# Designing a minibinder for an Aliikangiella nuclear transport factor 2 family protein

Target sequence: MILDKFKKLYHDLDSSNIDIIESVYAADIEFTDPFHRVDGLQALKEYFQGMYSNVKAISFEFGESIAEGNTYFIHWVMKLSHPKLNGGKEITVPGATYLKVNESQQVIFHRDYFDAGVMLYEQLPVLGGLVKLIKRRL

Starting minibinder: MLSKEEKKEIAKKAIEELEEADDIYDDLVKGNGDDKEFKVQAFLVALIIYEFLKSNGFIDEEFTERFKKLLEKFKKKIENN

Predicted structure:
């Protein structure tokens, strides 16, 4: 139920309709990803507005999910295009989301797990090569 | 074996790409939230890249100063948070 709404939200979401996240997220949502923590629905709208306005394209392919009580784990692959990443070509970033819902089936806790270094540093030609070389020496 | 000129070009591009990654990050995380932990990680990545390049002879005196300025910029972002 909430998983279907969650997946549909991210399928439909773009920079022109950010308010639709209200269909999934509670007013007191705690949202965390590898970059930072965002508290509250209004702050989350601002975060998504910035991100969705500044990427060329973003979409998610949802994979396996696990549910236990009011807790959910969802595997996905993010497909992202930004003018300064990979020459503007699409990149893929695998990740997972941990959700907790309230009694009204609204998400009150959302945490993304993905490798921010893969997303930012490894997609740049020289820096990506250096990061990989350093990883091999460690 | 990389030539001296090839090493210098790699150091130049590394600085430019660290600045580009910072710009991309700003595009993605515009607005709000507490991102101090990521800013610390960004500083550490820049420092590790610098130390690796320096230890392997990629950085001359000119690029040493450019890298130090970049590291100070990232450090100030942490301190102003």
């Amino acid at each position: 139920m909430i998983l279907d709404k969650f997946k549909k939200l991210y399928h439909d979401l773009d920079s022109s309709n950010i308010d639709i996240i209200e269909s999934v997220y509670a007013a007191d949502i705690e949202f965390t990803d590898p970059f930072h923590r965002v508290d509250g629905l209004q702050a989350l709208k601002e975060y998504f507005q910035g991100m969705y306005s500044n990427v060329k394209a973003i979409s998610f392919e949802f994979g396996e999910s696990i549910a236990e009580g009011n807790t959910y784990f969802i595997h996905w692959v993010m497909k992202l295009s930004h003018p300064k990443l990979n020459g503007g070509k699409e990149i893929t970033v695998p990740g997972a989301t941990y959700l907790k819902v309230n009694e009204s089936q609204q998400v009150i806790f959302h945490r993304d797990y993905f490798d921010a270094g893969v997303m930012l540093y490894e997609q740049l030609p020289v820096l990506g090569g250096l990061v990989k070389l350093i990883k091999r020496r460690l | 074996m990389l030539s001296k000129e090839e090493k210098k070009e790699i150091a130049k591009k590394a600085i430019e790409e660290l600045e580009e990654a910072d710009d991309i990050y700003d595009d993605l995380v515009k607005g709000n939230g507490d991102d101090k932990e990521f800013k610390v990680q960004a500083f550490l990545v820049a420092l590790i890249i610098y130390e690796f390049l320096k230890s392997n002879g990629f950085i001359d005196e000119e690029f040493t100063e450019r890298f130090k300025k970049l590291l100070e910029k990232f450090k100030k972002k942490i301190e102003n948070n």

Every structure and change in binding here is computed, not measured.

## E17Q/E37G

Would E17Q/E37G make the binder better? Probably not; predicted binding is worse. The binder's Glu17 lies against target residues Leu124 to Leu127, hydrogen-bonding to the backbone of Val126 and Leu127, while its Glu37 makes no lasting contact. The variant cannot be placed reliably, so the cause is unclear.

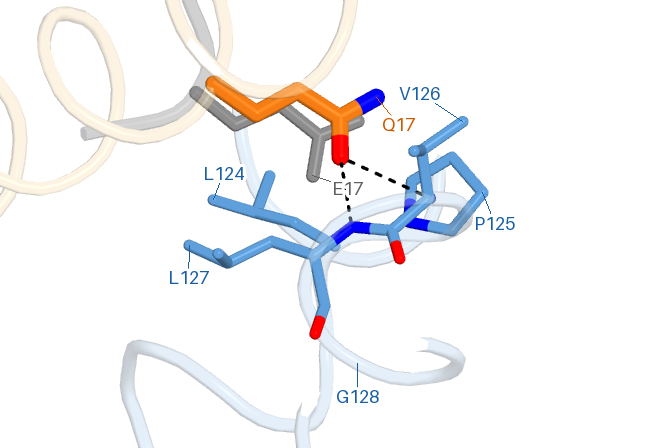
E17Q beside target Leu124 to Gly128, with the old side chain gray, the new one orange and target residues blue. The close-ups each come from a single predicted structure, whose polar contacts are dashed; the description keeps to bonds found in a majority of the models.

## E17N/L28F

Does binding rise after E17N/L28F? No, it is predicted to fall, and the pose is uncertain. Asparagine may be too short for Glu17's hydrogen bonds, or phenylalanine too bulky where the binder's Leu28 meets target Met119.

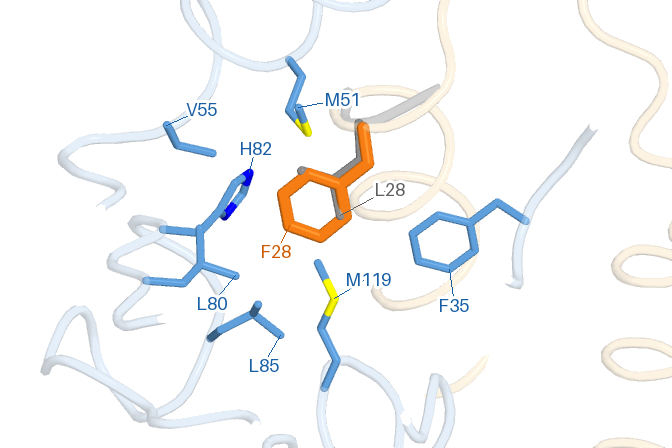
L28F near target Phe35, Met51, His82 and Met119.

## A42K

Would A42K strengthen the grip? No, the modelled grip weakens. The binder's Ala42 only grazes target Tyr121. No dependable pose emerges, but a long, charged lysine may fit poorly beside that ring.

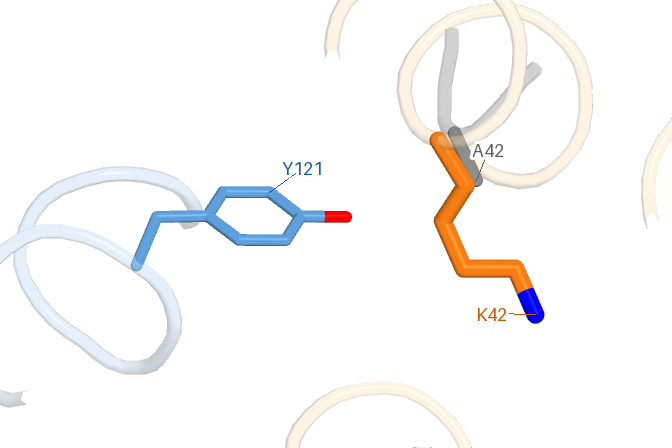
A42K beside target Tyr121.

## V29Y/G33E

Where does V29Y/G33E stand against the template, the best design so far? Far behind, by prediction. The binder's Val29 rests on target Phe35 and His36, and its loop residue Gly33 skims His36 to Val38. Either larger side chain could crowd this edge, though no reliable pose is available to check.

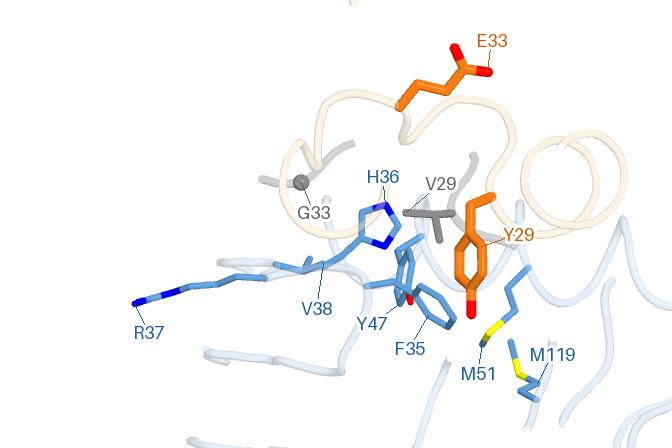
V29Y/G33E near target Phe35 to Val38 and Tyr47.

## V45Y

Would V45Y improve the binder? Probably, yes; predicted binding is better, and this becomes the template. Val45, on the binder's second helix, touches target Tyr121. Tyrosine keeps that contact and reaches target Gly117 too. Its broad ring plausibly covers more surface, outweighing the lost contact between binder Leu28 and target Met119.

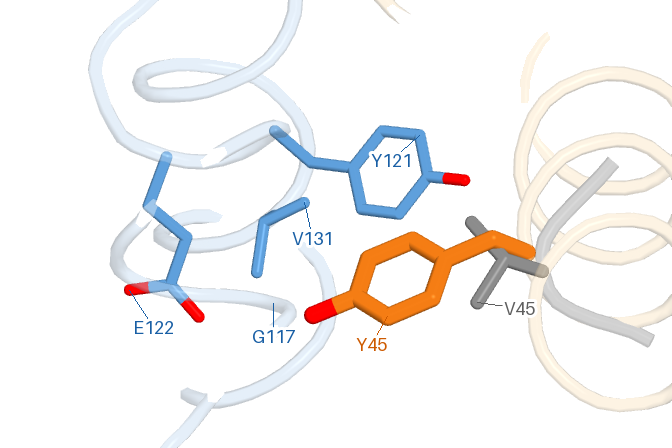
V45Y with target Gly117, Tyr121 and Val131.

## Y25L/F38A

Does binding rise with Y25L/F38A? Yes, it is predicted to rise, and both replacements join the template. Binder Leu25 keeps the tyrosine's contacts with target Phe35 and Leu120. Binder Ala38 gives up target Ala116 and Leu120, but stays on Phe35 and gains a backbone hydrogen bond to it.

Elsewhere, the binder's Ile10 reaches target Leu130, its Ala21 reaches Leu120, and its Gln41 bonds to Pro34's backbone. Removing two bulky rings may let the helices settle closer.

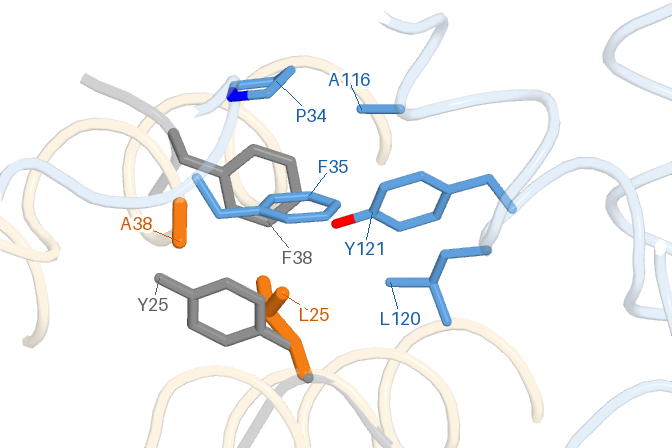
Y25L/F38A around target Phe35, Ala116 and Leu120.

## A14I/N32T

Would A14I/N32T tighten the grip? No, the predicted grip is much weaker. Binder Ile14 presses on target Val126, Leu127 and Leu130, which alanine only brushed. Binder Thr32 trades asparagine's hydrogen bond to target Glu46 for one to His36, and touches Tyr47. The binder also loses its Ile10 contact and Asn56's bond to target Arg137, so added bulk may be levering it away.

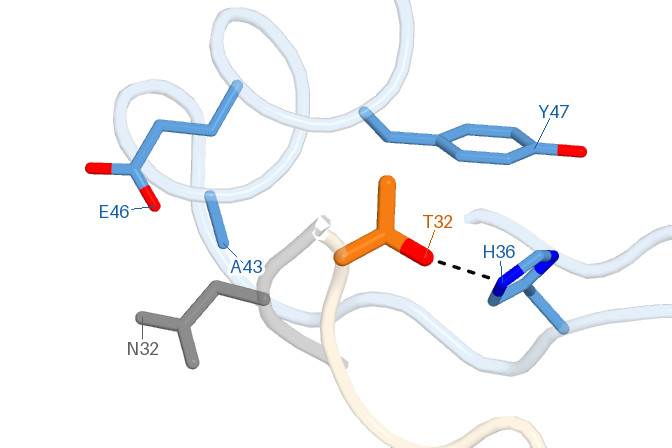
N32T near target His36, Glu46 and Tyr47.

## N32K/F52L

How does N32K/F52L compare with the template? It is predicted to trail. Binder Lys32 lies along target Glu46, Tyr47 and Gly50, but lacks asparagine's hydrogen bond and forms no salt bridge. Binder Leu52 keeps target Leu130 and Ile134 but misses Arg137, which phenylalanine reached. Either loss could matter.

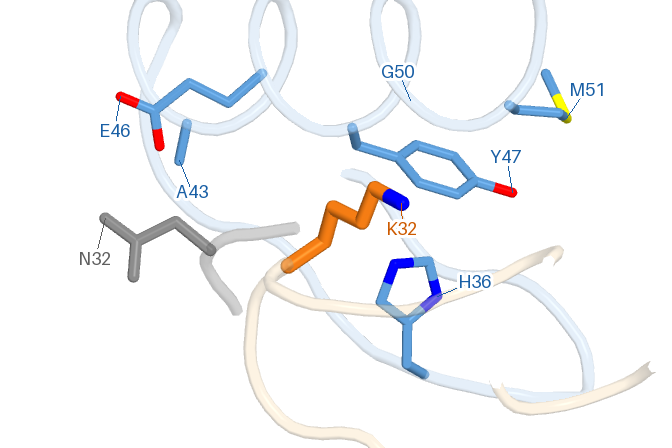
N32K beside target Glu46, Tyr47 and Gly50.

## K13M/L25Y

Would K13M/L25Y make a better binder? Probably not; it looks far worse in the prediction. Binder position 13 still touches target Val126, and position 25 still touches Phe35 and Leu120. Despite gains elsewhere, the binder's Ile10 and Ala21 lose target Leu130 and Leu120, and its Asp34 loses a backbone bond to Arg37. The restored tyrosine may shift the helix, though methionine could contribute.

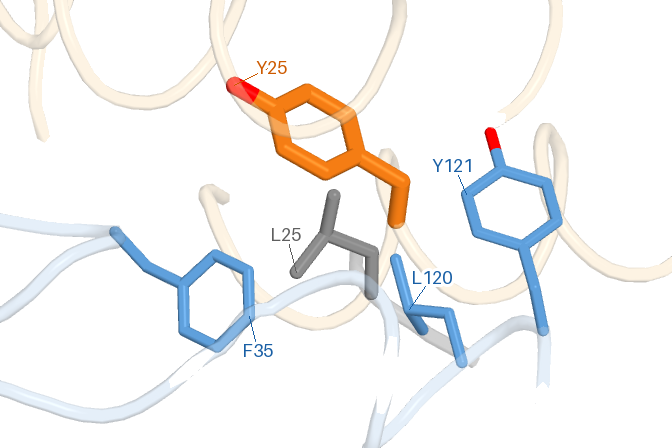
L25Y with target Phe35, Leu120 and Tyr121.

## E17Y/Y45Q

Does binding increase after E17Y/Y45Q? No, predicted binding drops sharply, leaving no trustworthy pose. The binder gives up both the carboxylate suited to the target backbone at Val126 and Leu127, and the ring at position 45, now resting on target Tyr121 and Val131.

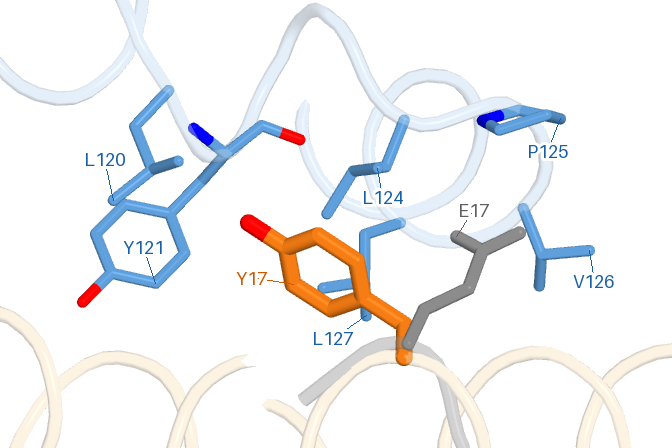
E17Y, laid onto the earlier pose, near target Leu124 to Leu127.

## Y45L/I49Y

Would Y45L/I49Y strengthen the hold? No, the computed hold is far weaker, and its geometry uncertain. Leucine may cover target Tyr121 and Val131 less well, while tyrosine may overfill the spot where binder Ile49 meets target Leu127 and Leu130.

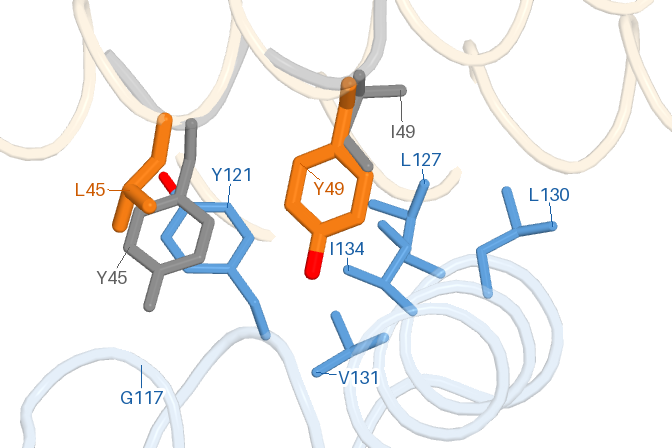
Y45L/I49Y near target Tyr121, Leu127, Leu130 and Val131.

## L28M/N56E

Where does L28M/N56E stand? Far ahead in predicted binding, making it the new template. Binder Leu28 had only glancing contacts, whereas flexible Met28 nestles against target Met51, Val55 and His82, with backbone hydrogen bonds to Met51 and Asn54. Binder Glu56 turns a hydrogen bond with target Arg137 into a salt bridge. Both changes make chemical sense, and their shares cannot be separated.

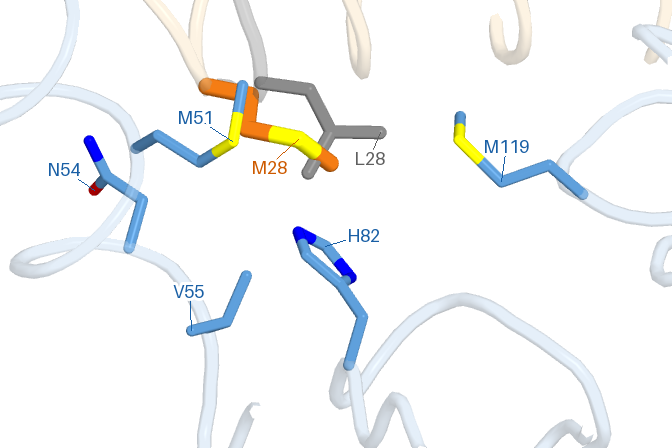
L28M among target Met51, Asn54, Val55 and His82.

## N32A/G33Q

Would N32A/G33Q improve the binder? Probably not; predicted binding is much worse. Binder position 32 leaves target Glu46 and Tyr47 for His36. Binder Gln33 bonds to target Arg37's backbone and touches Val38 and Asp39. Meanwhile, the binder's Met28 loses its backbone bonds and its His82 contact, suggesting that the rearranged loop unseats it.

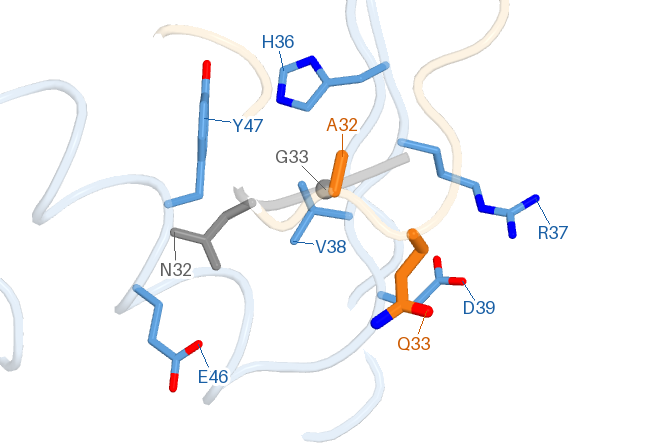
N32A/G33Q near target His36 to Asp39, Glu46 and Tyr47.

## G33Q

Does binding rise with G33Q alone? No, the prediction stays about flat, and the template keeps glycine. Binder Gln33 picks up target His36 and Tyr47, while binder Asn32 lets go of Glu46 and Tyr47, perhaps an even trade. This points to N32A, at least alongside Gln33, as the previous step's problem.

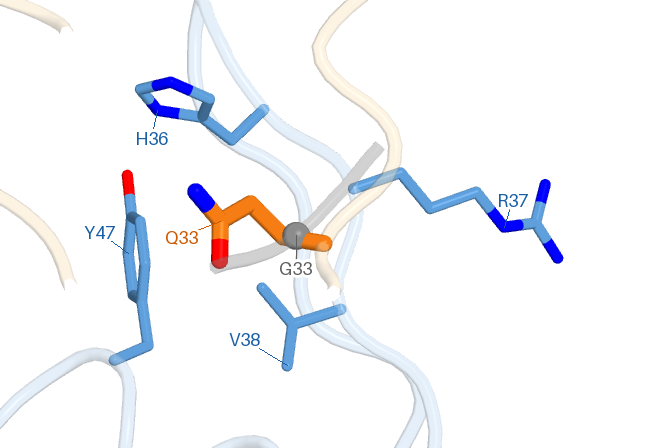
G33Q beside target His36 and Tyr47.

## G33Q/K39N

Would G33Q/K39N strengthen the grip? No, it is predicted to weaken greatly. Neither new residue holds a steady target contact, nor did the binder's Lys39, yet its Met28 loses the bond to target Asn54. Since G33Q alone is neutral, K39N is implicated. Direct contacts don't explain why, though asparagine is a poorer helix former.

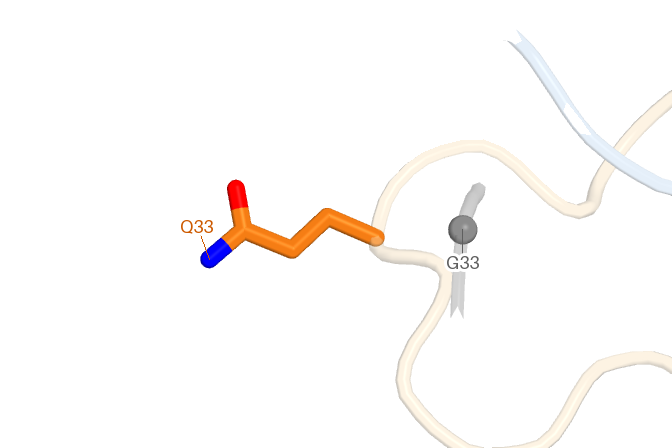
G33Q with the old binder laid onto the new pose, and no target residue close enough to draw.

## E17Q

How does E17Q alone compare with the template? Roughly level in the prediction, so Glu17 stays. Binder Gln17 loses target Pro125 but keeps the hydrogen bonds to the Val126 and Leu127 backbone. On this template, reach and hydrogen bonding seem to matter more than charge.

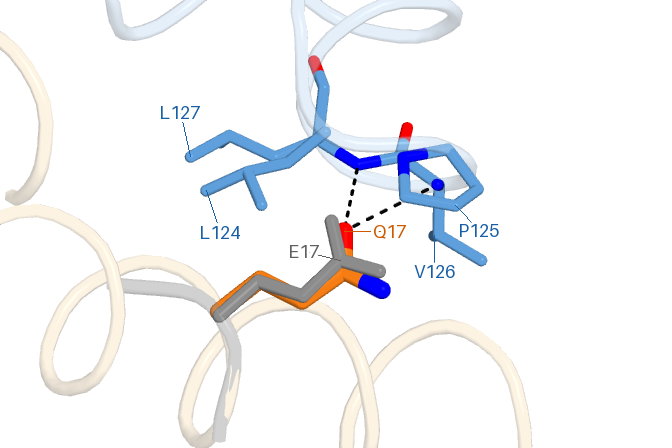
E17Q against target Leu124 to Leu127.

## E17Q/A42K

Would E17Q/A42K make the binder better? Probably not; the prediction is far worse. Gln17 behaves as before, implicating A42K. The binder's Ala42 now has a backbone hydrogen bond to target Tyr121, which Lys42 only grazes. Binder Met28 also loses target Met51 and Asn54, suggesting that lysine disturbs the wider fit.

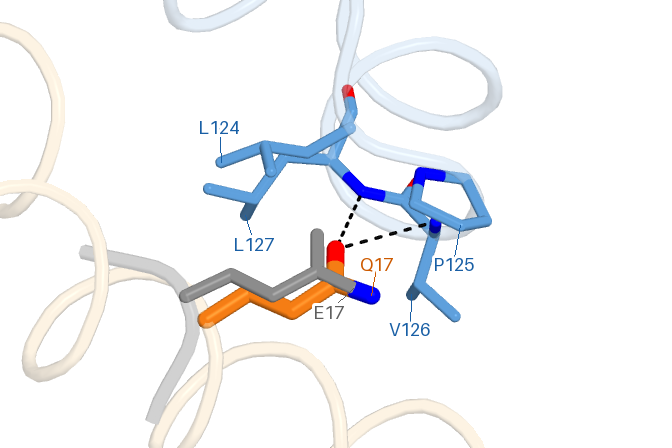
E17Q in the double variant, beside target Leu124 to Leu127.

## A38I/Y45V

Does binding rise after A38I/Y45V? No, it is predicted to fall steeply. Binder Ile38 touches target Phe35 without alanine's backbone bond, and binder Val45 keeps target Tyr121 but loses Val131. The binder's Met28 slides from target Met51 and Asn54 toward Phe35 and Met119. Either replacement could be responsible.

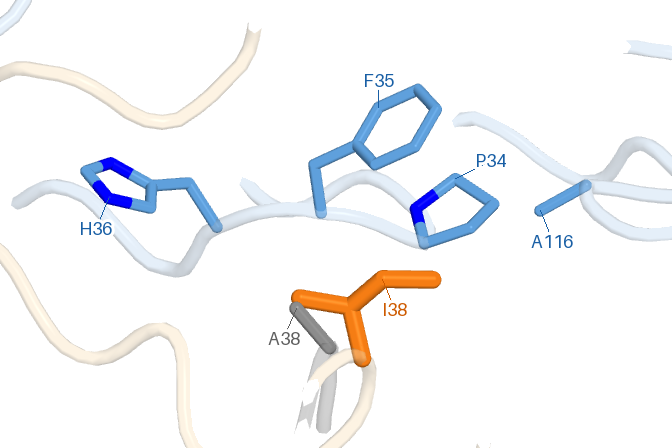
A38I near target Pro34, Phe35 and Ala116.

## The best design

The best design carries Y25L/L28M/F38A/V45Y/N56E. It is predicted to bind far better than the start, with a confidently modelled interface.

Final sequence: MLSKEEKKEIAKKAIEELEEADDILDDMVKGNGDDKEAKVQAFLYALIIYEFLKSEGFIDEEFTERFKKLLEKFKKKIENN

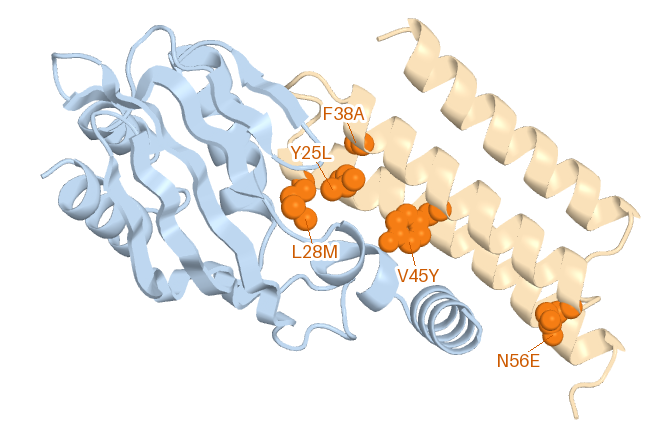
The final complex, with the target pale blue, the binder pale orange and changed side chains as orange spheres.

## What this target wants

The predictions favor broad hydrophobic coverage. Binder Tyr45 lays a ring on target Tyr121 and Val131, the only gain isolated to one replacement. The binder's Ile49, Phe52 and Leu53 cover the target patch running from Leu127 to Ile134. Near target Phe35, the smaller binder pair Leu25 and Ala38 is preferred.

They also favor binder Met28 against target Met51, Val55 and His82, together with Glu56 opposite target Arg137. Met28's bond to target Asn54 disappears in every later variant that fares much worse. Binder position 17 suits glutamate or glutamine, either able to hydrogen-bond to the target backbone at Val126 and Leu127.

In the binder, the predictions argue against lysine at 42, losing the ring at 45, and, at least alongside Gln33, replacing Asn32 with alanine or Lys39 with asparagine. Extra bulk at 14, 25, 29, 38 or 49 also looks risky, though each is tested only in a pair.